Q: The target is holo-[acyl-carrier-protein] synthase from Nitrospirales: MIIGIGIDLVRIDRLQAIATRWEDRFLARVYTCAERDECFARATPFPALAGRFALKEAMFKALGTGWNSGISWVEVEVFTDGTGKPMIRTSGKVHELLDSKKASTIHVTASHDGDYAIGQVILTKDDCEK

The starting antibody Fv, with heavy (HC) and light (LC) chains each numbered sequentially, is: VH: QVQLQQSGADLVRPGASVKLSCTASGFNIRRKFMHWVKQRPEQGLEWIGRIMAAFGDIKYAPKFQDKATLTADTSSNTAYLQLSSLTSEDTAVYYCGRNDESISWGQGTTLTVSS VL: DIVMTQSQKLMSTSVGDRVSITCKASQIVGDDVAWYQQKPGQSPKPLIYLASKRQTGVPDRFTGSGSGTDFTLTINNVQSDDLADYFCLQRFDPPYTFGAGTKLELK

The two are predicted to dock like this:
């Protein structure tokens, strides 16, 4: 059963401008060390960073919460499996919110083209009994 | 261990150019904002600029824009500060720094410009 | 350019005292202020970032406070090893700028 859907669209150039303006104050606030290590290993890191940003925003939308609810960006960590598919793991307040909603699976996808990256999150729970 | 090893003291003539080096160990300079500062006893610490090699972004303080050139060689894990058209005003200690929680500096390089 | 003013150039203290070193920005810099310690012949050592957060490995007797334009580094229970120059740095708006420093010495 679907219990939340979120989508977010991110301008890659705007994200890059924020990162060049604020440097590690922005990057360390939004991205984990592992996310930064993976993205900066790429020849063009900002499409990947923007995709992860879009997925984090999509997660907050799927949870129905905003920035001012005491959550942190790094509580949503985007990583890839062995096939390169994006996955999310959670911690802190975000993890507690997922547990309270009885979310069993976090489905994610991201893409980028031209000036934009897009991320989508769908939260489902198992229907073990009806 | 995270360390920044800067090149040794240098004595140069006015009008020359010099390239100061800063070699990192324990981290990849491609993935960090690397800063340079100038320190003179009477003028204190002055920020020269910084470089982020992962996306080719360089920013200079306006007073150093025609004096300094920042580069990085990721294969040697080394950042460079090139200073051109040297004058006695360029006599200083120069620090490179890694940006993380805060900026952590190398041991410094003393540059002396003497006629 | 944002000017960072440390009004006290020299402060005399005794071991065990509490010392407050101030730094004033010429315009609002939020909490984007760091504090550094520098001893003769050494590079600056980071103490505080984001106005109030201690760098890893810095003793808890060092505390930072303030926001906006007025910032304070407080050293509680001063040790002889704390005798050094102390600088503030703003990283809110390039060019990033340092205070002129405050030297802490024993009476």
């Amino acid at each position: 059963m679907i219990i939340g859907i979120g989508i977010d669209l991110v301008r890659i150039d705007r994200l890059q401008a924020i990162a060049t303006r604020w440097e590690d104050r922005f990057l360390a606030r939004v991205y984990t060390c592992a996310e930064r290590d993976e993205c900066f290993a790429r020849a063009t890191p900002f499409p990947a960073l923007a995709g992860r940003f879009a997925l984090k925003e999509a997660m907050f939308k799927a949870l129905g919460t905003g920035w001012n609810s005491g959550i942190s960006w790094v509580e949503v960590e985007v990583f890839t499996d062995g096939t390169g598919k994006p996955m999310i793991r959670t911690s802190g307040k975000v993890h507690e919110l997922l547990d309270s909603k009885k979310a069993s699976t976090i489905h994610v996808t991201a893409s980028h083209d031209g000036d934009y990256a897009i991320g989508q999150v769908i939260l489902t729970k198992d229907d073990c009994e009806k | 261990q995270v360390q920044l090893q800067q090149s040794g003291a240098d004595l140069v003539r006015p009008g020359a150019s010099v390239k100061l080096s800063c070699t990192a160990s324990g981290f990849n300079i491609r993935r960090k904002f690397m800063h340079w500062v100038k320190q003179r006893p009477e003028q204190g610490l002055e920020w020269i600029g910084r470089i982020m090699a992962a996306f080719g972004d360089i920013k200079y303080a306006p007073k150093f824009q025609d004096k300094a050139t920042l580069t990085a060689d990721t294969s040697s894990n080394t950042a460079y500060l090139q200073l051109s058209s040297l004058t006695s005003e360029d006599t200083a200690v120069y620090y490179c720094g890694r940006n993380d929680e805060s900026i952590s500096w190398g041991q410094g390089t003393t540059l002396t410009v003497s006629s | 350019d944002i000017v960072m003013t440390q009004s006290q150039k020299l402060m005399s203290t005794s071991v065990g005292d509490r010392v407050s070193i101030t730094c004033k920005a010429s315009q609002i810099v939020g909490d984007d202020v760091a504090w550094y310690q520098q001893k003769p012949g050494q590079s600056p050592k980071p103490l505080i970032y984001l106005a109030s957060k201690r760098q890893t490995g810095v003793p808890d007797r060092f505390t930072g406070s303030g926001s906006g334009t007025d910032f304070t580094l407080t050293i509680n229970n001063v040790q002889s090893d704390d005798l050094a120059d102390y600088f503030c740095l703003q990283r809110f708006d390039p060019p990033y700028t340092f205070g002129a420093g405050t030297k802490l010495e024993l009476k």

Every structure and binding effect here is computed, not measured.

What happens with asparagine in place of HC Asp100, a CDR-H3 residue that grazes target Asp24?

A: The variant ranks about the same and is not kept. Asparagine also just brushes Asp24, probably too lightly for the lost charge to matter.

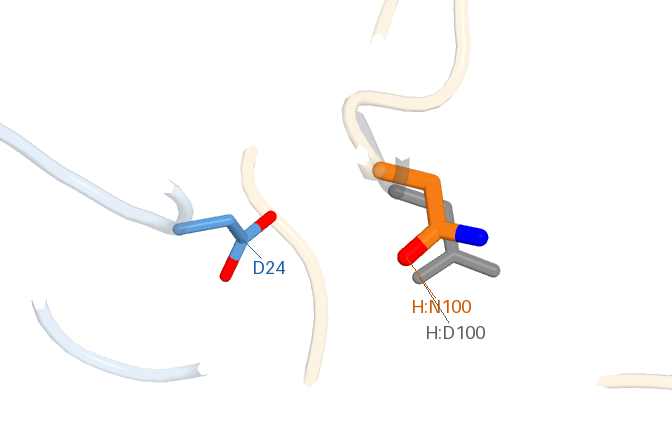
Asparagine (orange) in place of HC Asp100 (gray), near target Asp24 (blue). Here and below, any dashes link polar atoms that lie close in one sampled model; the discussion ignores those that don't recur across predictions.

Q: What about lysine in place of HC Arg31, with valine in place of HC Asn99? The arginine, in CDR-H1, salt-bridges target Asp37 and rests on Phe40; the asparagine hydrogen-bonds to target Glu23.

A: The predicted effect is neutral, so the working design stays. Lysine lies against Asp37 and Phe40, and valine against target Asp24. Both polar links disappear, perhaps offset by a new salt bridge from LC Arg91 to Asp24.

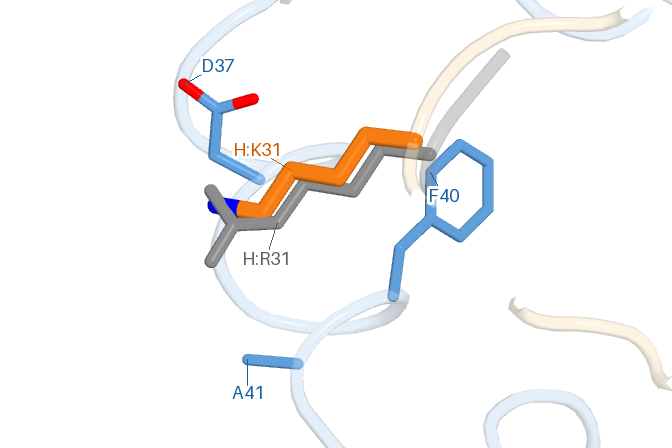
Lysine in place of HC Arg31, with target Asp37, Phe40 and Ala41.

Q: HC Phe55, in CDR-H2, nestles against target Thr20, Phe40, Pro45 and Phe46. How does histidine fare in its place?

A: It ranks far worse, and no reliable binding pose emerges. This largely hydrophobic patch probably suits a phenyl ring better than a smaller, polar one.

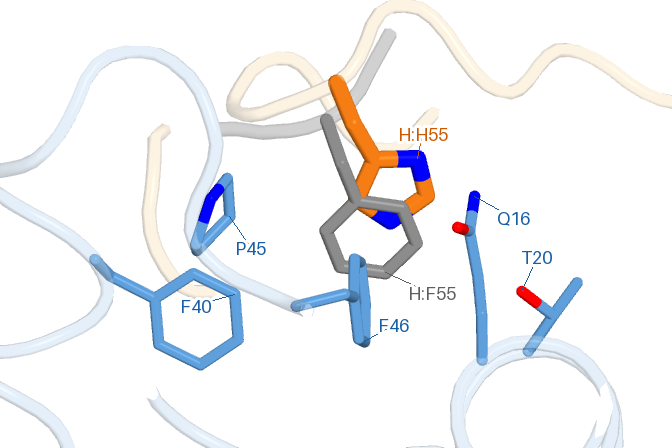
Histidine in place of HC Phe55, with target Thr20, Phe40, Pro45 and Phe46.

Q: What of serine in place of HC Arg50, plus tryptophan in place of LC Leu50? The arginine salt-bridges target Glu23 and hydrogen-bonds to the Thr20 backbone; the leucine, in CDR-L2, has no lasting contact.

A: This variant is inferior by the score. Tryptophan reaches target Ala28 and Arg29, and serine hydrogen-bonds to Glu23. However, Glu23 loses its salt bridges to both HC Arg50 and LC Arg91, which may outweigh the added packing.

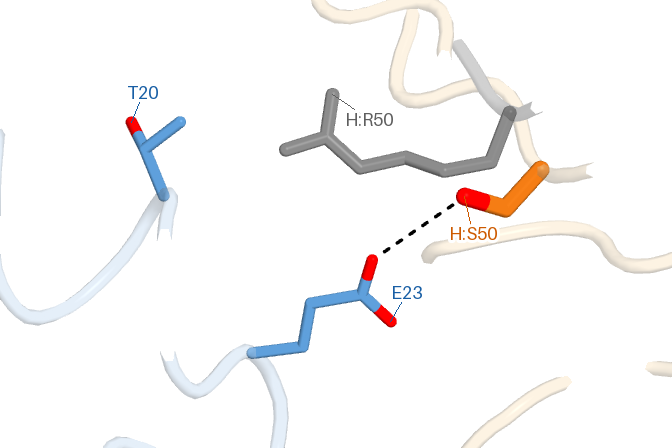
Serine in place of HC Arg50, with target Thr20 and Glu23.

Q: And histidine in place of HC Arg50, together with tryptophan in place of HC Ala54, which touches target Phe40?

A: The predicted effect is strongly negative, with no dependable pose. Histidine lacks arginine's reach and steady charge, and tryptophan may be too bulky, but either could be responsible.

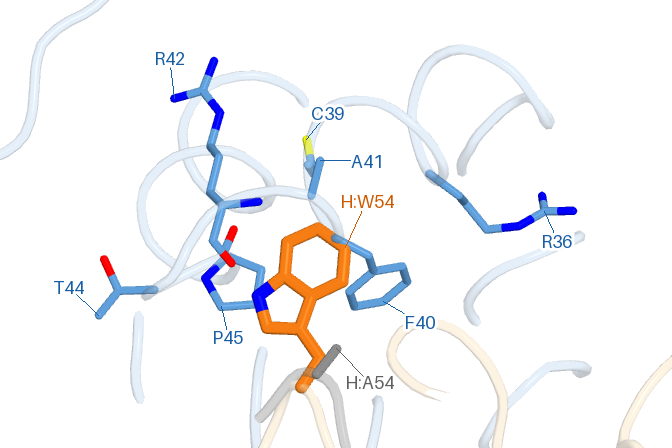
Tryptophan in place of HC Ala54, laid onto the earlier design's pose, near target Phe40, Arg42 and Pro45.

Q: What does valine in place of HC Ala54 do, beside that same Phe40?

A: It is predicted to stabilize the complex, and this becomes the working design. Valine touches target Pro45 as well as Phe40, while neighboring HC Phe55 picks up target Ala19 and Leu27. A small branched side chain seems to fill spare room in the hydrophobic patch.

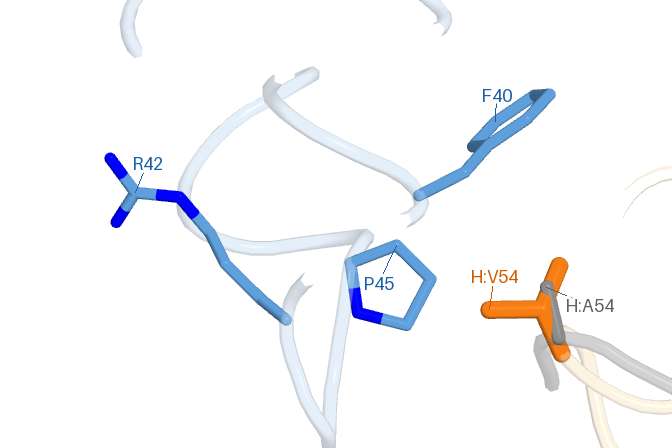
Valine in place of HC Ala54, with target Phe40, Arg42 and Pro45.

Q: In CDR-L3, LC Phe92 leans on target Trp22 and hydrogen-bonds through its backbone to Arg21, which LC Asp93 salt-bridges. What about methionine in place of Phe92 and alanine in place of Asp93?

A: The pair ranks lower. Methionine keeps both contacts, but alanine makes no consistent one. The missing salt bridge is a plausible cause, though losing the aromatic ring may also count.

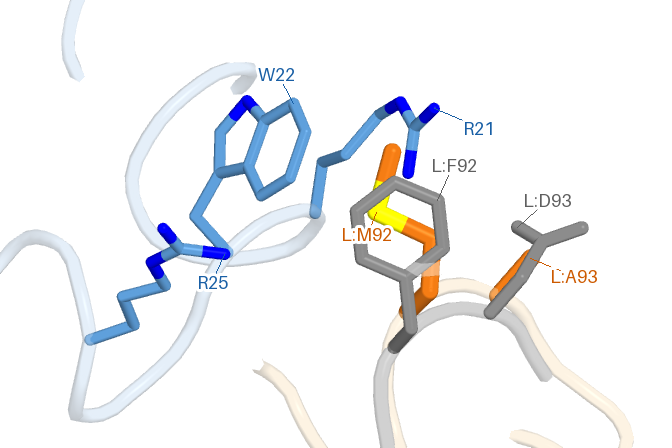
Methionine and alanine in place of LC Phe92 and Asp93, with target Arg21, Trp22 and Arg25.

Q: And tyrosine in place of LC Phe92, with histidine in place of LC Pro94, which skims target Arg21?

A: The predicted effect is negative. Tyrosine preserves the old contacts and histidine hydrogen-bonds to target Glu23, while HC Phe55 loses target Ala19. The contacts don't clearly explain the drop; proline may help hold the loop's shape.

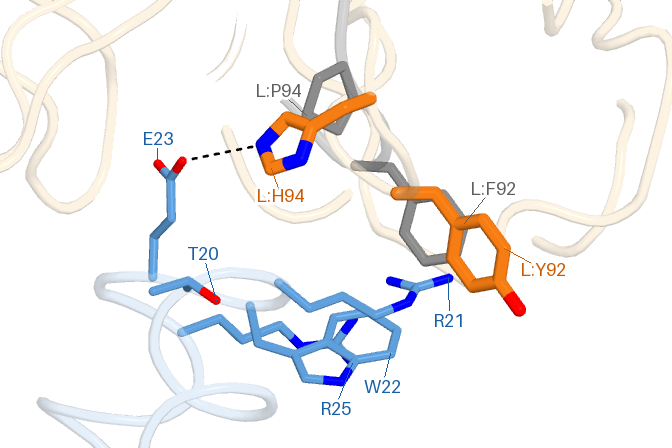
Tyrosine and histidine in place of LC Phe92 and Pro94, with target Arg21, Trp22 and Glu23.

Q: HC Phe33, in CDR-H1, sits against target Glu23 and Leu27. What follows from leucine in its place?

A: The variant ranks far lower, and the pose shifts. Leucine meets target Thr20 and makes a backbone hydrogen bond to Glu23, while HC Arg30 and Arg50 lose their bonds to the backbones of target Arg42 and Thr20, respectively. The flat ring probably helps seat the antibody.

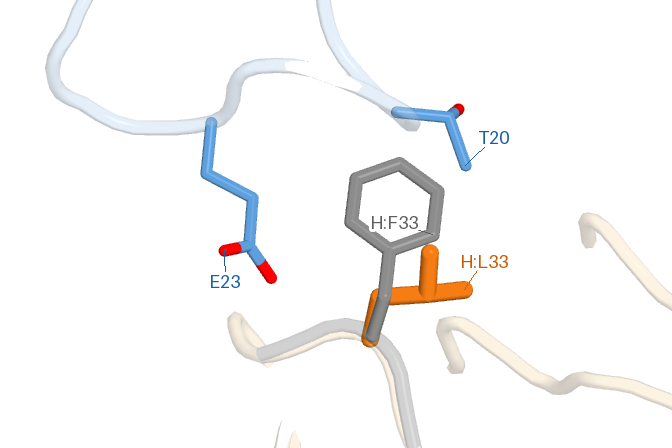
Leucine in place of HC Phe33, with the old binder laid onto the new pose, near target Thr20 and Glu23.

Q: What about asparagine in place of HC Arg31 and glycine in place of HC Asn99? The former now contacts target Phe40 and Ala41, and the latter hydrogen-bonds to target Asp24.

A: This variant is superior by the score, so both mutations join the working design. Asparagine retains Phe40, and glycine scarcely reaches Asp24. The thinner contacts don't explain the gain, and neither mutation can be credited alone.

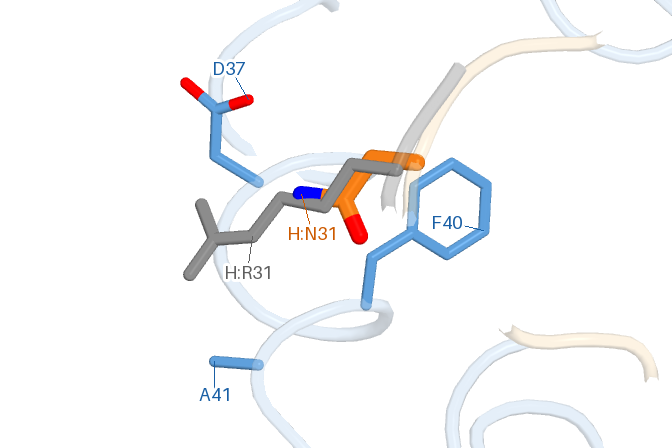
Asparagine in place of HC Arg31, with target Asp37, Phe40 and Ala41.

Q: How does glutamine do in place of HC Arg50, the partner of target Glu23 and Thr20?

A: It is predicted to destabilize the complex greatly. Glutamine hydrogen-bonds to Glu23, but the salt bridge and the bond to the Thr20 backbone are gone. As with the serine and histidine variants, a long, positive side chain appears to be what is missing.

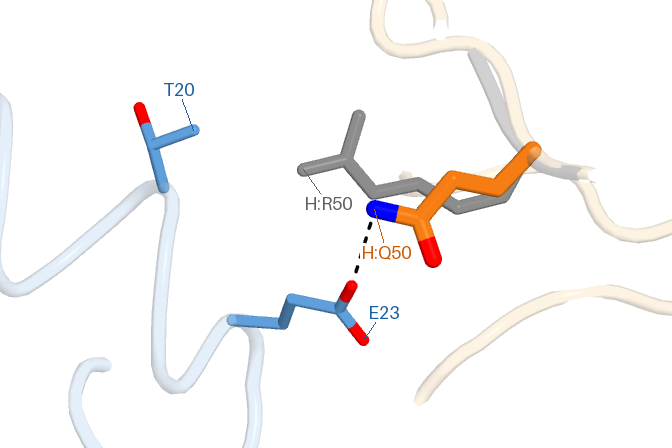
Glutamine in place of HC Arg50, with target Thr20 and Glu23.

Q: What comes of glycine in place of HC Asp100, now near the like-charged target Asp24, and lysine in place of LC Tyr96, which lies against and hydrogen-bonds to target Glu23?

A: The predicted effect is positive, and both carry into the working design. Glycine's backbone hydrogen-bonds to Asp24, and lysine takes over from LC Arg91 in salt-bridging Glu23. LC Asp31 also gains a salt bridge to target Arg25. Better charge matching is a likely reason, though the two mutations' shares are unknown.

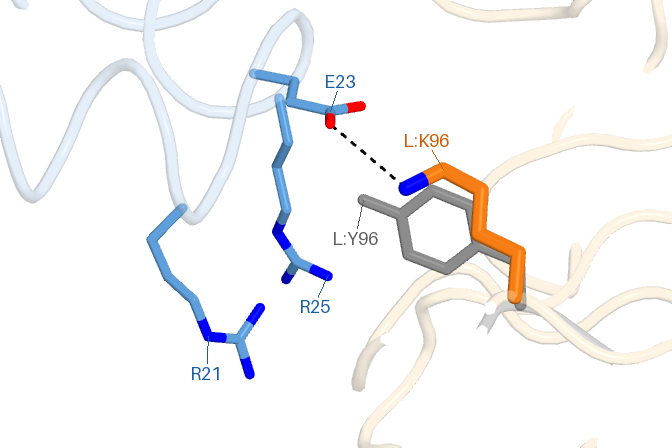
Lysine in place of LC Tyr96, with target Arg21, Glu23 and Arg25.

Q: What about tyrosine in place of HC Phe33, against target Glu23, plus asparagine in place of LC Asp32, the CDR-L1 residue salt-bridged to target Arg25?

A: The combination is far inferior by the score. Tyrosine adds hydrogen bonds to target Ala19 and Asp24, and asparagine touches target Trp22 but only hydrogen-bonds to Arg25. HC Arg30 loses target Arg42, and HC Val54 loses target Pro45. The new bonds apparently cannot repay the lost charge pair and disturbed fit.

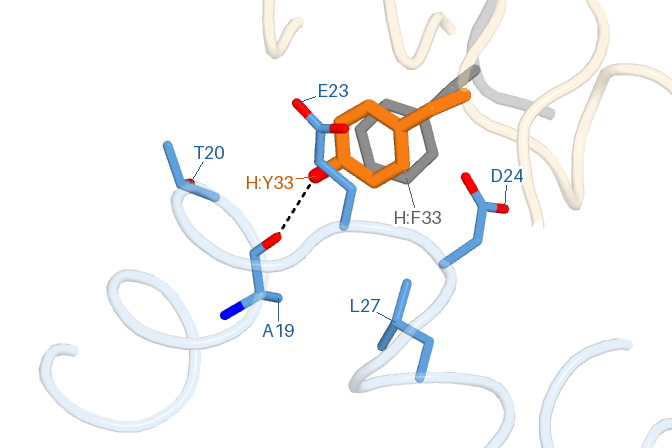
Tyrosine in place of HC Phe33, with target Ala19, Glu23 and Asp24.

Q: And methionine in place of HC Val54, on target Phe40 and Pro45, with glutamine in place of LC Asp32, Arg25's partner?

A: This ranks much worse. Methionine keeps both contacts, but glutamine merely rests against Arg25. The salt bridges from LC Asp31 to Arg25 and LC Arg91 to target Asp24 vanish too. A weakened charge network is the likelier cause, although methionine's size may contribute.

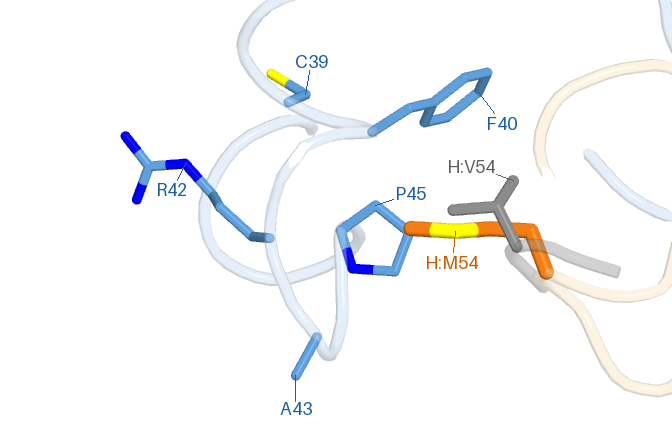
Methionine in place of HC Val54, with target Phe40, Arg42 and Pro45.

Q: HC Arg30 hydrogen-bonds to the backbone of target Phe40 and Arg42. What is the effect of lysine in its place?

A: The predicted effect is sharply negative. Lysine only grazes Phe40 and Ala41. Since the charge is unchanged, what probably matters is arginine's guanidinium group, which can bond to several backbone carbonyls at once.

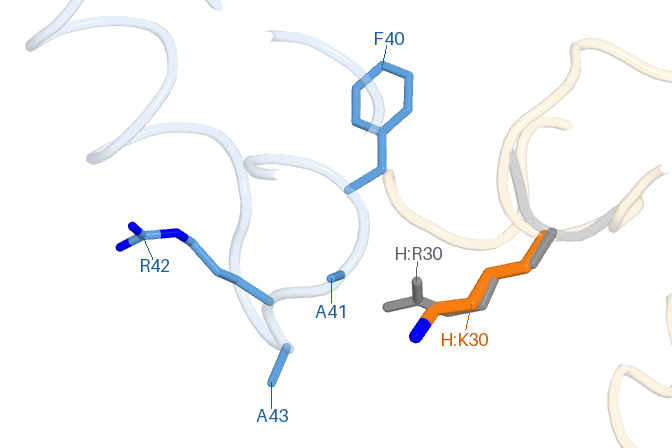
Lysine in place of HC Arg30, with target Phe40, Ala41 and Arg42.

Q: What about lysine in place of HC His35, now at the fringe of target Glu23?

A: The variant ranks lower. Lysine salt-bridges Glu23, but LC Arg91 loses its bridge to target Asp24. With HC Arg50 and LC Lys96 already at Glu23, another positive charge may crowd the site.

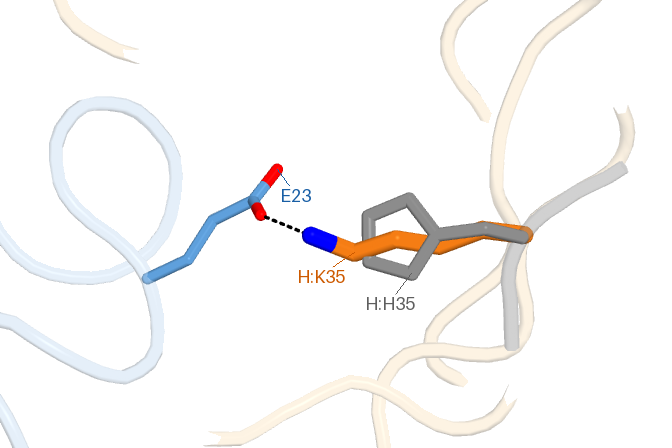
Lysine in place of HC His35, with target Glu23.

Q: Which design comes out best?

A: The one with HC Asn31, Val54, Gly99 and Gly100 and LC Lys96. It ranks far better than the start, with a confidently predicted interface: VH: QVQLQQSGADLVRPGASVKLSCTASGFNIRNKFMHWVKQRPEQGLEWIGRIMAVFGDIKYAPKFQDKATLTADTSSNTAYLQLSSLTSEDTAVYYCGRGGESISWGQGTTLTVSS VL: DIVMTQSQKLMSTSVGDRVSITCKASQIVGDDVAWYQQKPGQSPKPLIYLASKRQTGVPDRFTGSGSGTDFTLTINNVQSDDLADYFCLQRFDPPKTFGAGTKLELK

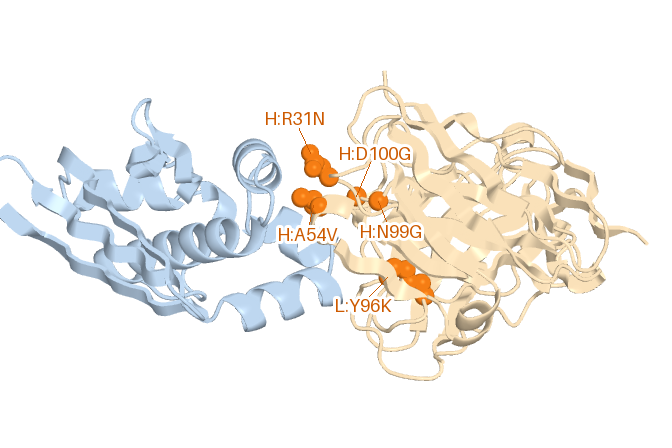
The whole final complex, with the target pale blue, the binder pale orange and side chains that differ from the start as orange spheres.

Q: What does this target want from a binder?

A: The predictions favor hydrophobic packing beside matched charges. The patch around target Phe40, Pro45 and Phe46 suits phenylalanine at HC 55 and compact valine at HC 54, with HC Arg30 holding the nearby backbone. Target Glu23 takes arginine at HC 50, lysine at LC 96 and phenylalanine at HC 33. Target Asp24 pairs with LC Arg91 and accommodates glycines at HC 99 and 100. Target Arg25 calls for aspartates at LC 31 and 32, and target Arg21 for one at LC 93, beside LC Phe92 on target Trp22.

The predictions argue against neutralizing HC Arg50 or those aspartates tested at LC 32 and 93, replacing the rings at HC 33 and 55, treating lysine as equivalent to HC Arg30, and crowding more positive charge around Glu23.